The target is putative odorant binding protein 83 from Chalcidoidea: MRLTLQLITLVSLVAIFKTTESKMTMDQIKNTLKPFKNSCIKKISPDVAMVEATKSGQFPEDATLMCFLKCVLSMMKVMKNGEILLPSIMQQIDIMMPDEYVETMKEICTNCYEMSLKVDDACEKAYVFVKCYYNTNSELYFFP

The starting nanobody, numbered sequentially along its chain, was: EVQLVESGGGLVQAGGSLRLSCVASGITLDSIWLAWYRQPPGNERDWVATILGTIQFYADSVKGRFTVSRDNAKNTLYLQMNSLEPEDTATYYCWDQKREIWGQGTLVTVSS

Every structure and binding effect described here was computed, and none was measured.

## Step 1: Positions 53 and 55

With glycine 53 to alanine and isoleucine 55 to arginine, both in CDR2, the binder likely ranked far below the template, our running best, which at this point was the starting design. Gly53 had grazed the target's Ile95, while Ile55 had rested against Gln91, Gln92 and Ile95. The variant had no reliable pose, and we could not tell which change was responsible.

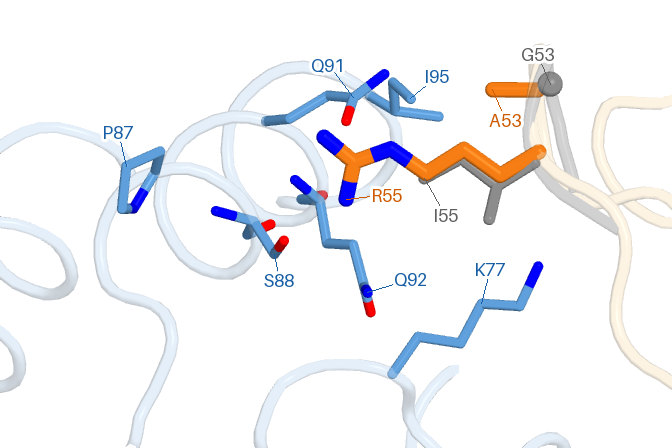
Glycine 53 to alanine and isoleucine 55 to arginine, overlaid on the earlier pose near target Gln91, Gln92 and Ile95, with old side chains gray, new ones orange and target residues blue. These views use one predicted model apiece and draw its polar contacts as dashes; the discussion ignores those that don't recur across predictions.

## Step 2: Position 57

Computationally, the binder carrying phenylalanine 57 to leucine bound far less favorably than the template. This CDR2 ring had lain against the target's Phe36, Met76 and Lys77. Leucine, also hydrophobic but smaller and not flat, gave no convincing complex, so shape probably mattered.

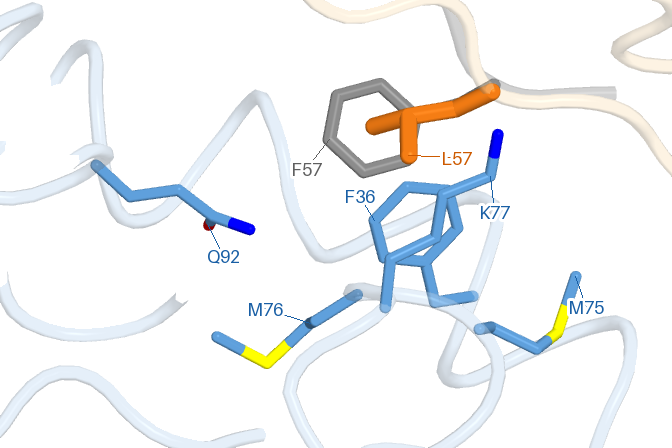
Phenylalanine 57 to leucine, near target Phe36, Met76 and Lys77.

## Step 3: Position 55

The isoleucine 55 to valine variant was predicted to lose affinity. Where isoleucine had packed against the target's Gln91, Gln92 and Ile95, valine only brushed Lys77, Gln91 and Ile95. One carbon shorter, it apparently lacked the reach.

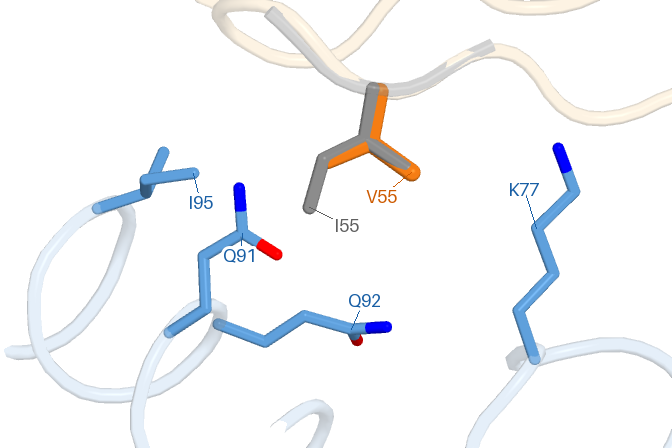
Isoleucine 55 to valine, near target Gln91, Gln92 and Ile95.

## Step 4: Position 53

With glycine 53 to threonine, the binder likely fell below the template. Both residues just skimmed the target's Ile95, but nearby contacts shifted: the binder's Leu52 gained Ile95, while its Trp33 lost Asn31 and its Ile55 lost Gln92. A branched residue in place of flexible glycine may have strained the loop.

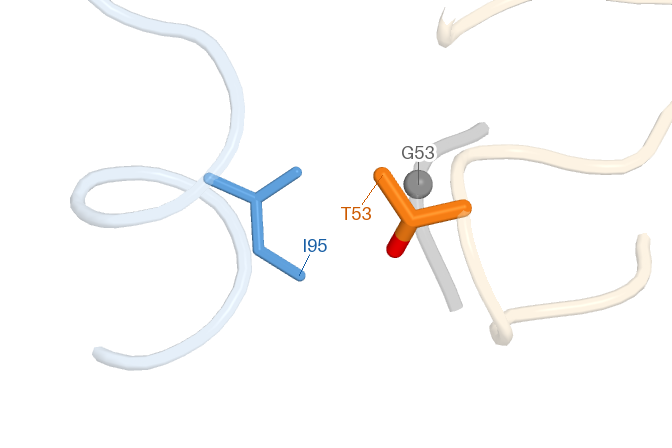
Glycine 53 to threonine, beside target Ile95.

## Step 5: Position 97

In the calculations, the binder carrying glutamine 97 to tryptophan, in CDR3, bound more favorably than the template. Glutamine had touched and hydrogen-bonded to the target's Gln28, whereas tryptophan spread across Met24, Asn31, Thr32 and Pro35. The binder's Lys98 picked up hydrogen bonds to Ser22 and Gln28, and its Trp33 traded Asn31 for Met96. The broad ring presumably buried more surface, and this variant became the template.

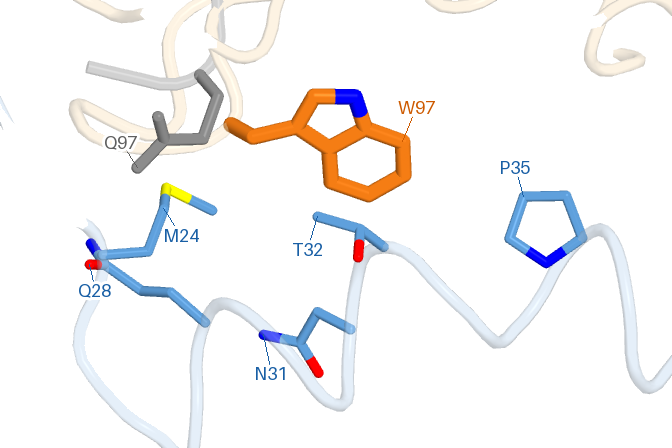
Glutamine 97 to tryptophan, among target Met24, Gln28, Asn31, Thr32 and Pro35.

## Step 6: Position 57

The phenylalanine 57 to isoleucine variant was expected to lose much of its affinity. The ring's contacts with the target's Phe36, Met76 and Lys77 gave way to no dependable pose. As with leucine, being hydrophobic did not seem enough.

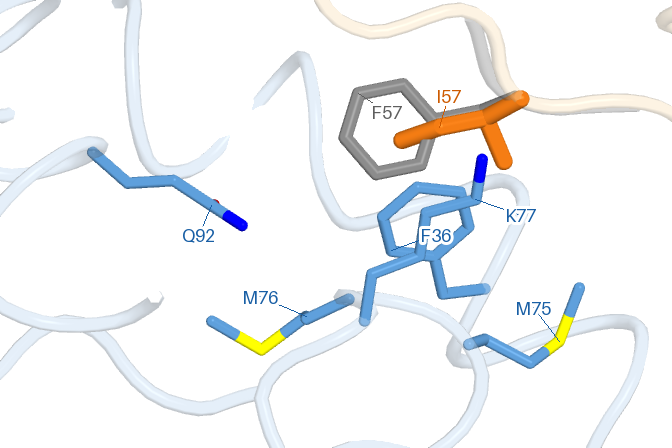
Phenylalanine 57 to isoleucine, overlaid on the earlier pose near target Phe36, Met76 and Lys77.

## Step 7: Positions 56 and 97

With glutamine 56 to threonine in CDR2, and tryptophan 97 back to glutamine, the binder likely ranked far below the template. Position 56 kept its backbone hydrogen bond to the target's Lys77, but position 97 gave up its broad footprint for Gln28 alone. Given the earlier gain from tryptophan, its removal was the natural suspect, although the changes came together.

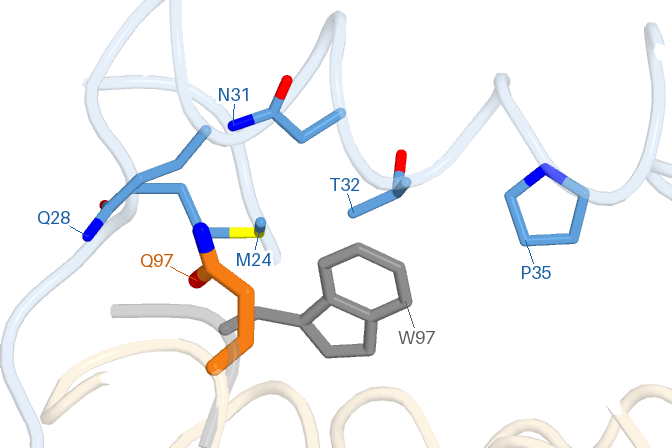
Tryptophan 97 to glutamine, among target Met24, Gln28, Asn31, Thr32 and Pro35.

## Step 8: Position 30

As modelled, the binder carrying aspartate 30 to glycine, in CDR1, bound less well than the template. Aspartate had only brushed the target's Glu21 and Ser22, and glycine made no lasting contact. Farther away, the binder's Trp97 slid from Thr32 and Pro35 toward Gln28, and its Trp33 swapped Met96 for Asn31. A looser loop may have unsettled the wider interface.

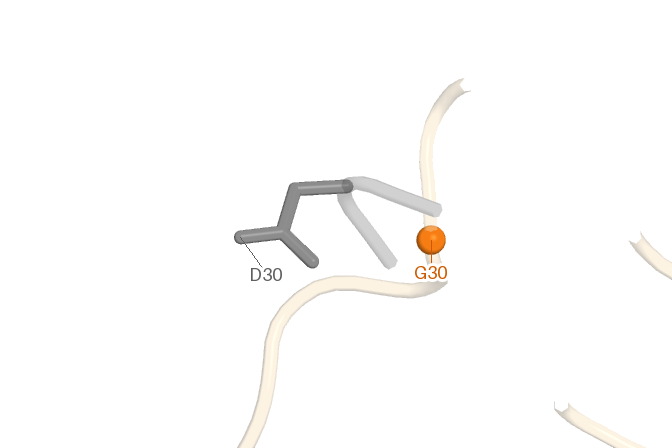
Aspartate 30 to glycine, with the old binder overlaid on the new pose and no target residue close enough to draw.

## Step 9: Position 33

The tryptophan 33 to tyrosine variant, also in CDR1, was predicted to gain affinity. Tyrosine kept the packing against the target's Met24 and Met96 but let go of Thr32, and the binder's Lys98 moved a hydrogen bond from Ser22 to the backbone of Glu21. A smaller, more polar side chain may have fitted better, though the contacts did not settle why. We carried this change forward.

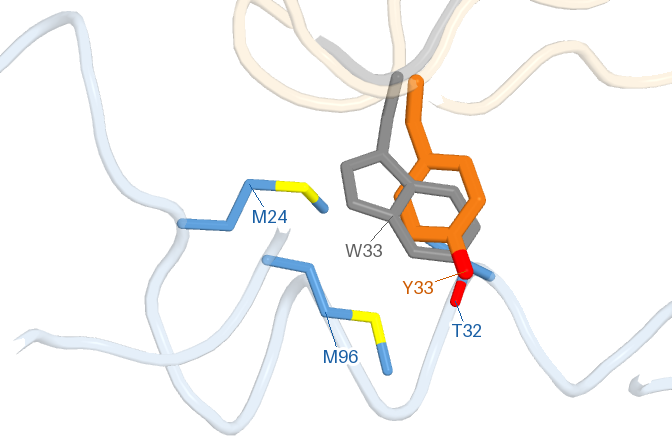
Tryptophan 33 to tyrosine, near target Met24, Thr32 and Met96.

## Step 10: Position 56

With glutamine 56 to threonine alone, the binder likely ranked alongside the template, which stayed in place. The hydrogen bond to the target's Lys77 survived, as it used the binder's backbone, and the binder's Glu100 gained one to Gln28. This tolerance supported the idea that losing Trp97 had caused the drop in step 7.

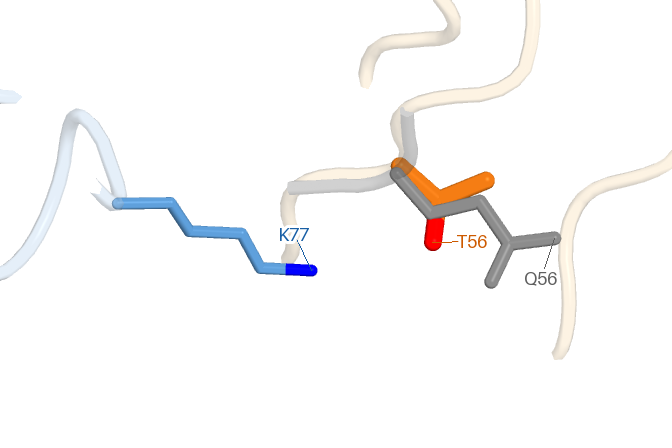
Glutamine 56 to threonine, beside target Lys77.

## Step 11: Positions 56 and 57

Computationally, the binder carrying glutamine 56 to glutamate and phenylalanine 57 to tyrosine bound more favorably than the template. Glu56 kept the backbone bond to the target's Lys77. Tyr57 preserved the ring's packing against Phe36, Met76 and Lys77 and added a hydrogen bond to Gln92. That bond may have helped, as may a negative charge near the lysine, but neither change was tested alone. Both entered the template.

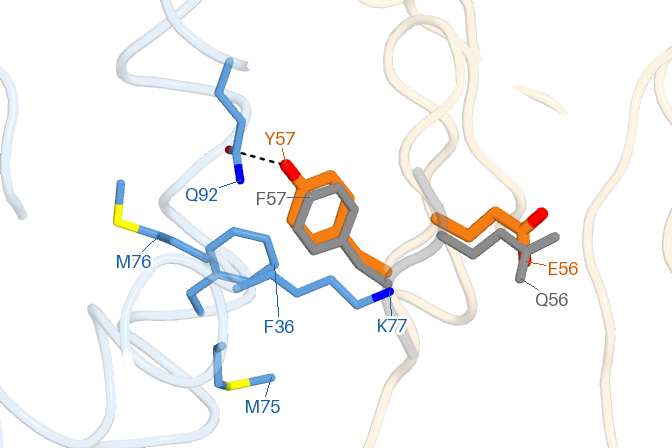
Glutamine 56 to glutamate and phenylalanine 57 to tyrosine, near target Phe36, Met76, Lys77 and Gln92.

## Step 12: Position 57

The tyrosine 57 to arginine variant was predicted to lose affinity sharply. Tyrosine had combined packing with its bond to the target's Gln92, while arginine gave no credible pose. It lacked the ring this site seemed to need, and its positive charge may have been unwelcome near the target's Lys77.

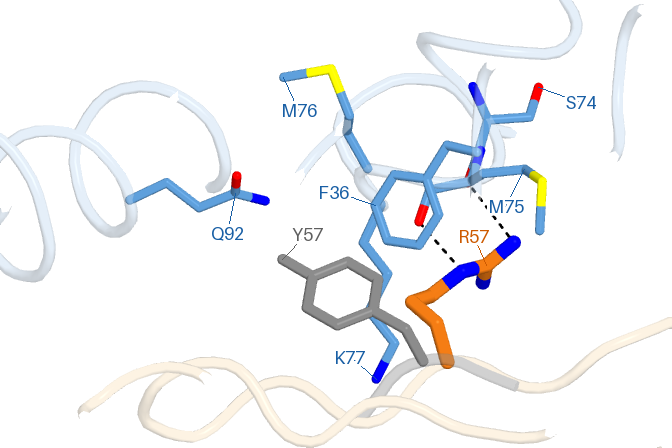
Tyrosine 57 to arginine, near target Phe36, Met76, Lys77 and Gln92.

## Step 13: Position 33

With tyrosine 33 to serine, the binder likely stood level with the template and did not replace it. In the current template, Tyr33 had hydrogen-bonded to the backbone of the target's Ser22 and Ile95 and packed against Met24 and Met96. Serine kept only Met24. The binder's Ile32 and Leu52 closed in on Ile95, perhaps compensating.

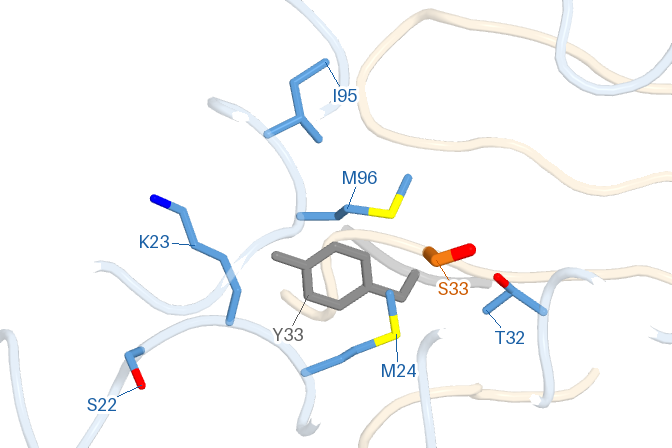
Tyrosine 33 to serine, near target Ser22, Met24, Ile95 and Met96.

## Step 14: Position 52

In the model, the binder carrying leucine 52 to lysine, in CDR2, bound far worse than the template. Leucine had nestled against the target's Thr32 and Met96, and lysine left no trustworthy pose. Burying a charge against that largely nonpolar surface was probably too costly.

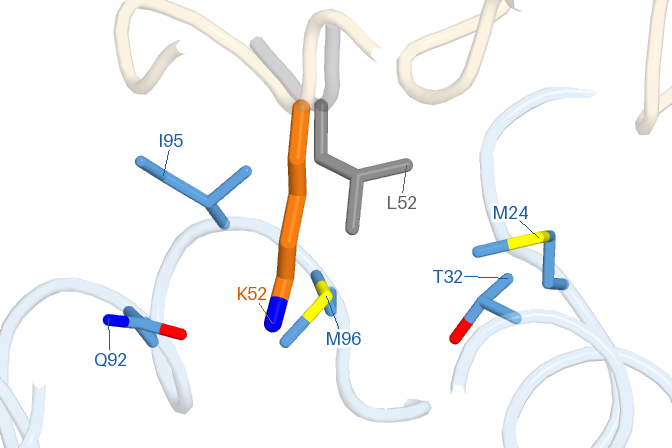
Leucine 52 to lysine, overlaid on the earlier pose near target Thr32 and Met96.

## Step 15: Position 32

The isoleucine 32 to glutamate variant, in CDR1, was expected to suffer a large loss of affinity. Glutamate actually pressed against the target's Ile95, which isoleucine had only grazed, but the binder's Tyr33 lost its hydrogen bond to that residue and its Ile55 lost its packing there. An acid against a hydrophobic side chain was presumably a poor trade.

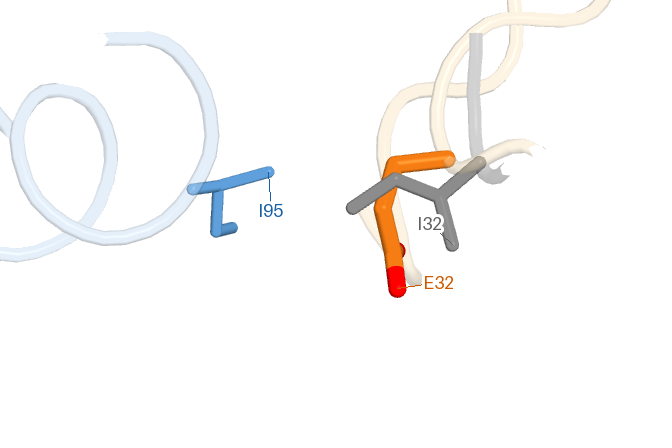
Isoleucine 32 to glutamate, beside target Ile95.

## Step 16: Positions 33 and 54

With tyrosine 33 to aspartate and, in CDR2, threonine 54 to tryptophan, the binder likely matched the template, which was retained. Asp33, like serine, held only the target's Met24. Trp54 lay against Gln91 and Ile95, which threonine had scarcely reached. A gain may have offset a loss, or both changes may have been neutral.

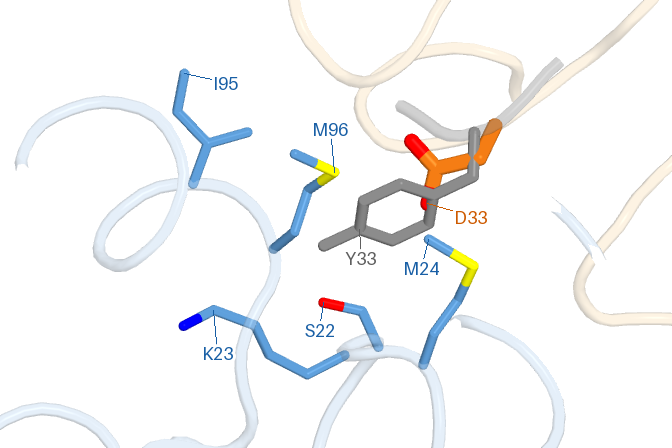
Tyrosine 33 to aspartate, near target Ser22, Met24, Ile95 and Met96.

## Step 17: Position 33

Computationally, the binder carrying tyrosine 33 to phenylalanine bound less favorably than the template. The ring packed against the target's Met24, Thr32 and Met96, but without a hydroxyl it lost the bonds to the backbone of Ser22 and Ile95. Since serine had managed without them, the trouble may have been a bulky ring covering polar backbone groups without offering them a partner.

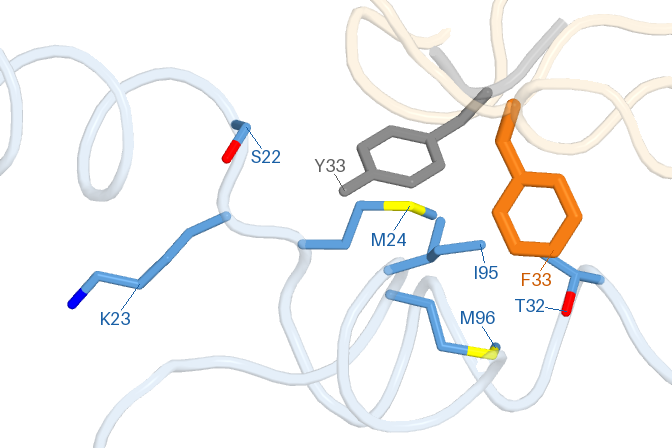
Tyrosine 33 to phenylalanine, near target Ser22, Met24, Thr32, Ile95 and Met96.

## What the predictions favored

The best design was the template from step 11, carrying Tyr33, Glu56, Tyr57 and Trp97. It was predicted to bind far better than the starting design, with a confidently modelled interface.

Its sequence was: EVQLVESGGGLVQAGGSLRLSCVASGITLDSIYLAWYRQPPGNERDWVATILGTIEYYADSVKGRFTVSRDNAKNTLYLQMNSLEPEDTATYYCWDWKREIWGQGTLVTVSS

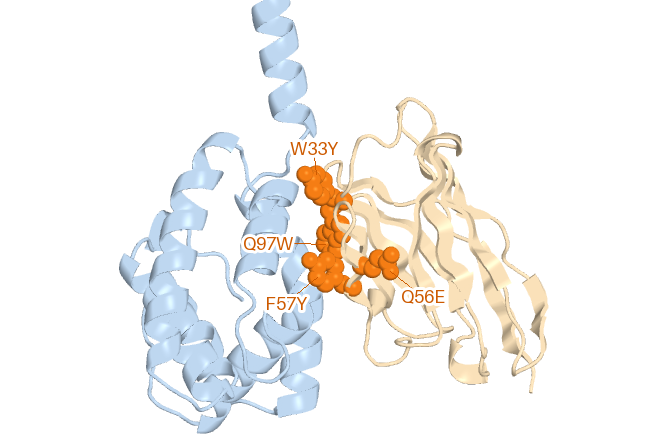
The whole final complex, with the target pale blue, the binder pale orange and the side chains that differ from the start as orange spheres.

The predictions favored aromatic rings at two binder positions: tryptophan at 97, over the target's Asn31, Thr32 and Pro35, and tyrosine or phenylalanine at 57, against Phe36, Met76 and Lys77. Around the target's Ile95 and Met96, they favored the hydrophobic Ile32, Leu52 and Ile55. Position 33 suited tyrosine or a small polar residue, while position 56, working through its backbone, accepted varied side chains. In the framework, Trp47 lay against the target's Pro35, Phe36 and Met75, and Asp60 formed a salt bridge with Lys43, though neither was varied.

The changes to avoid, by these predictions, were a nonaromatic residue at 57, lysine at 52, glutamate at 32, a shorter side chain at 55, phenylalanine at 33, and the loop changes to glycine at 30 and threonine at 53.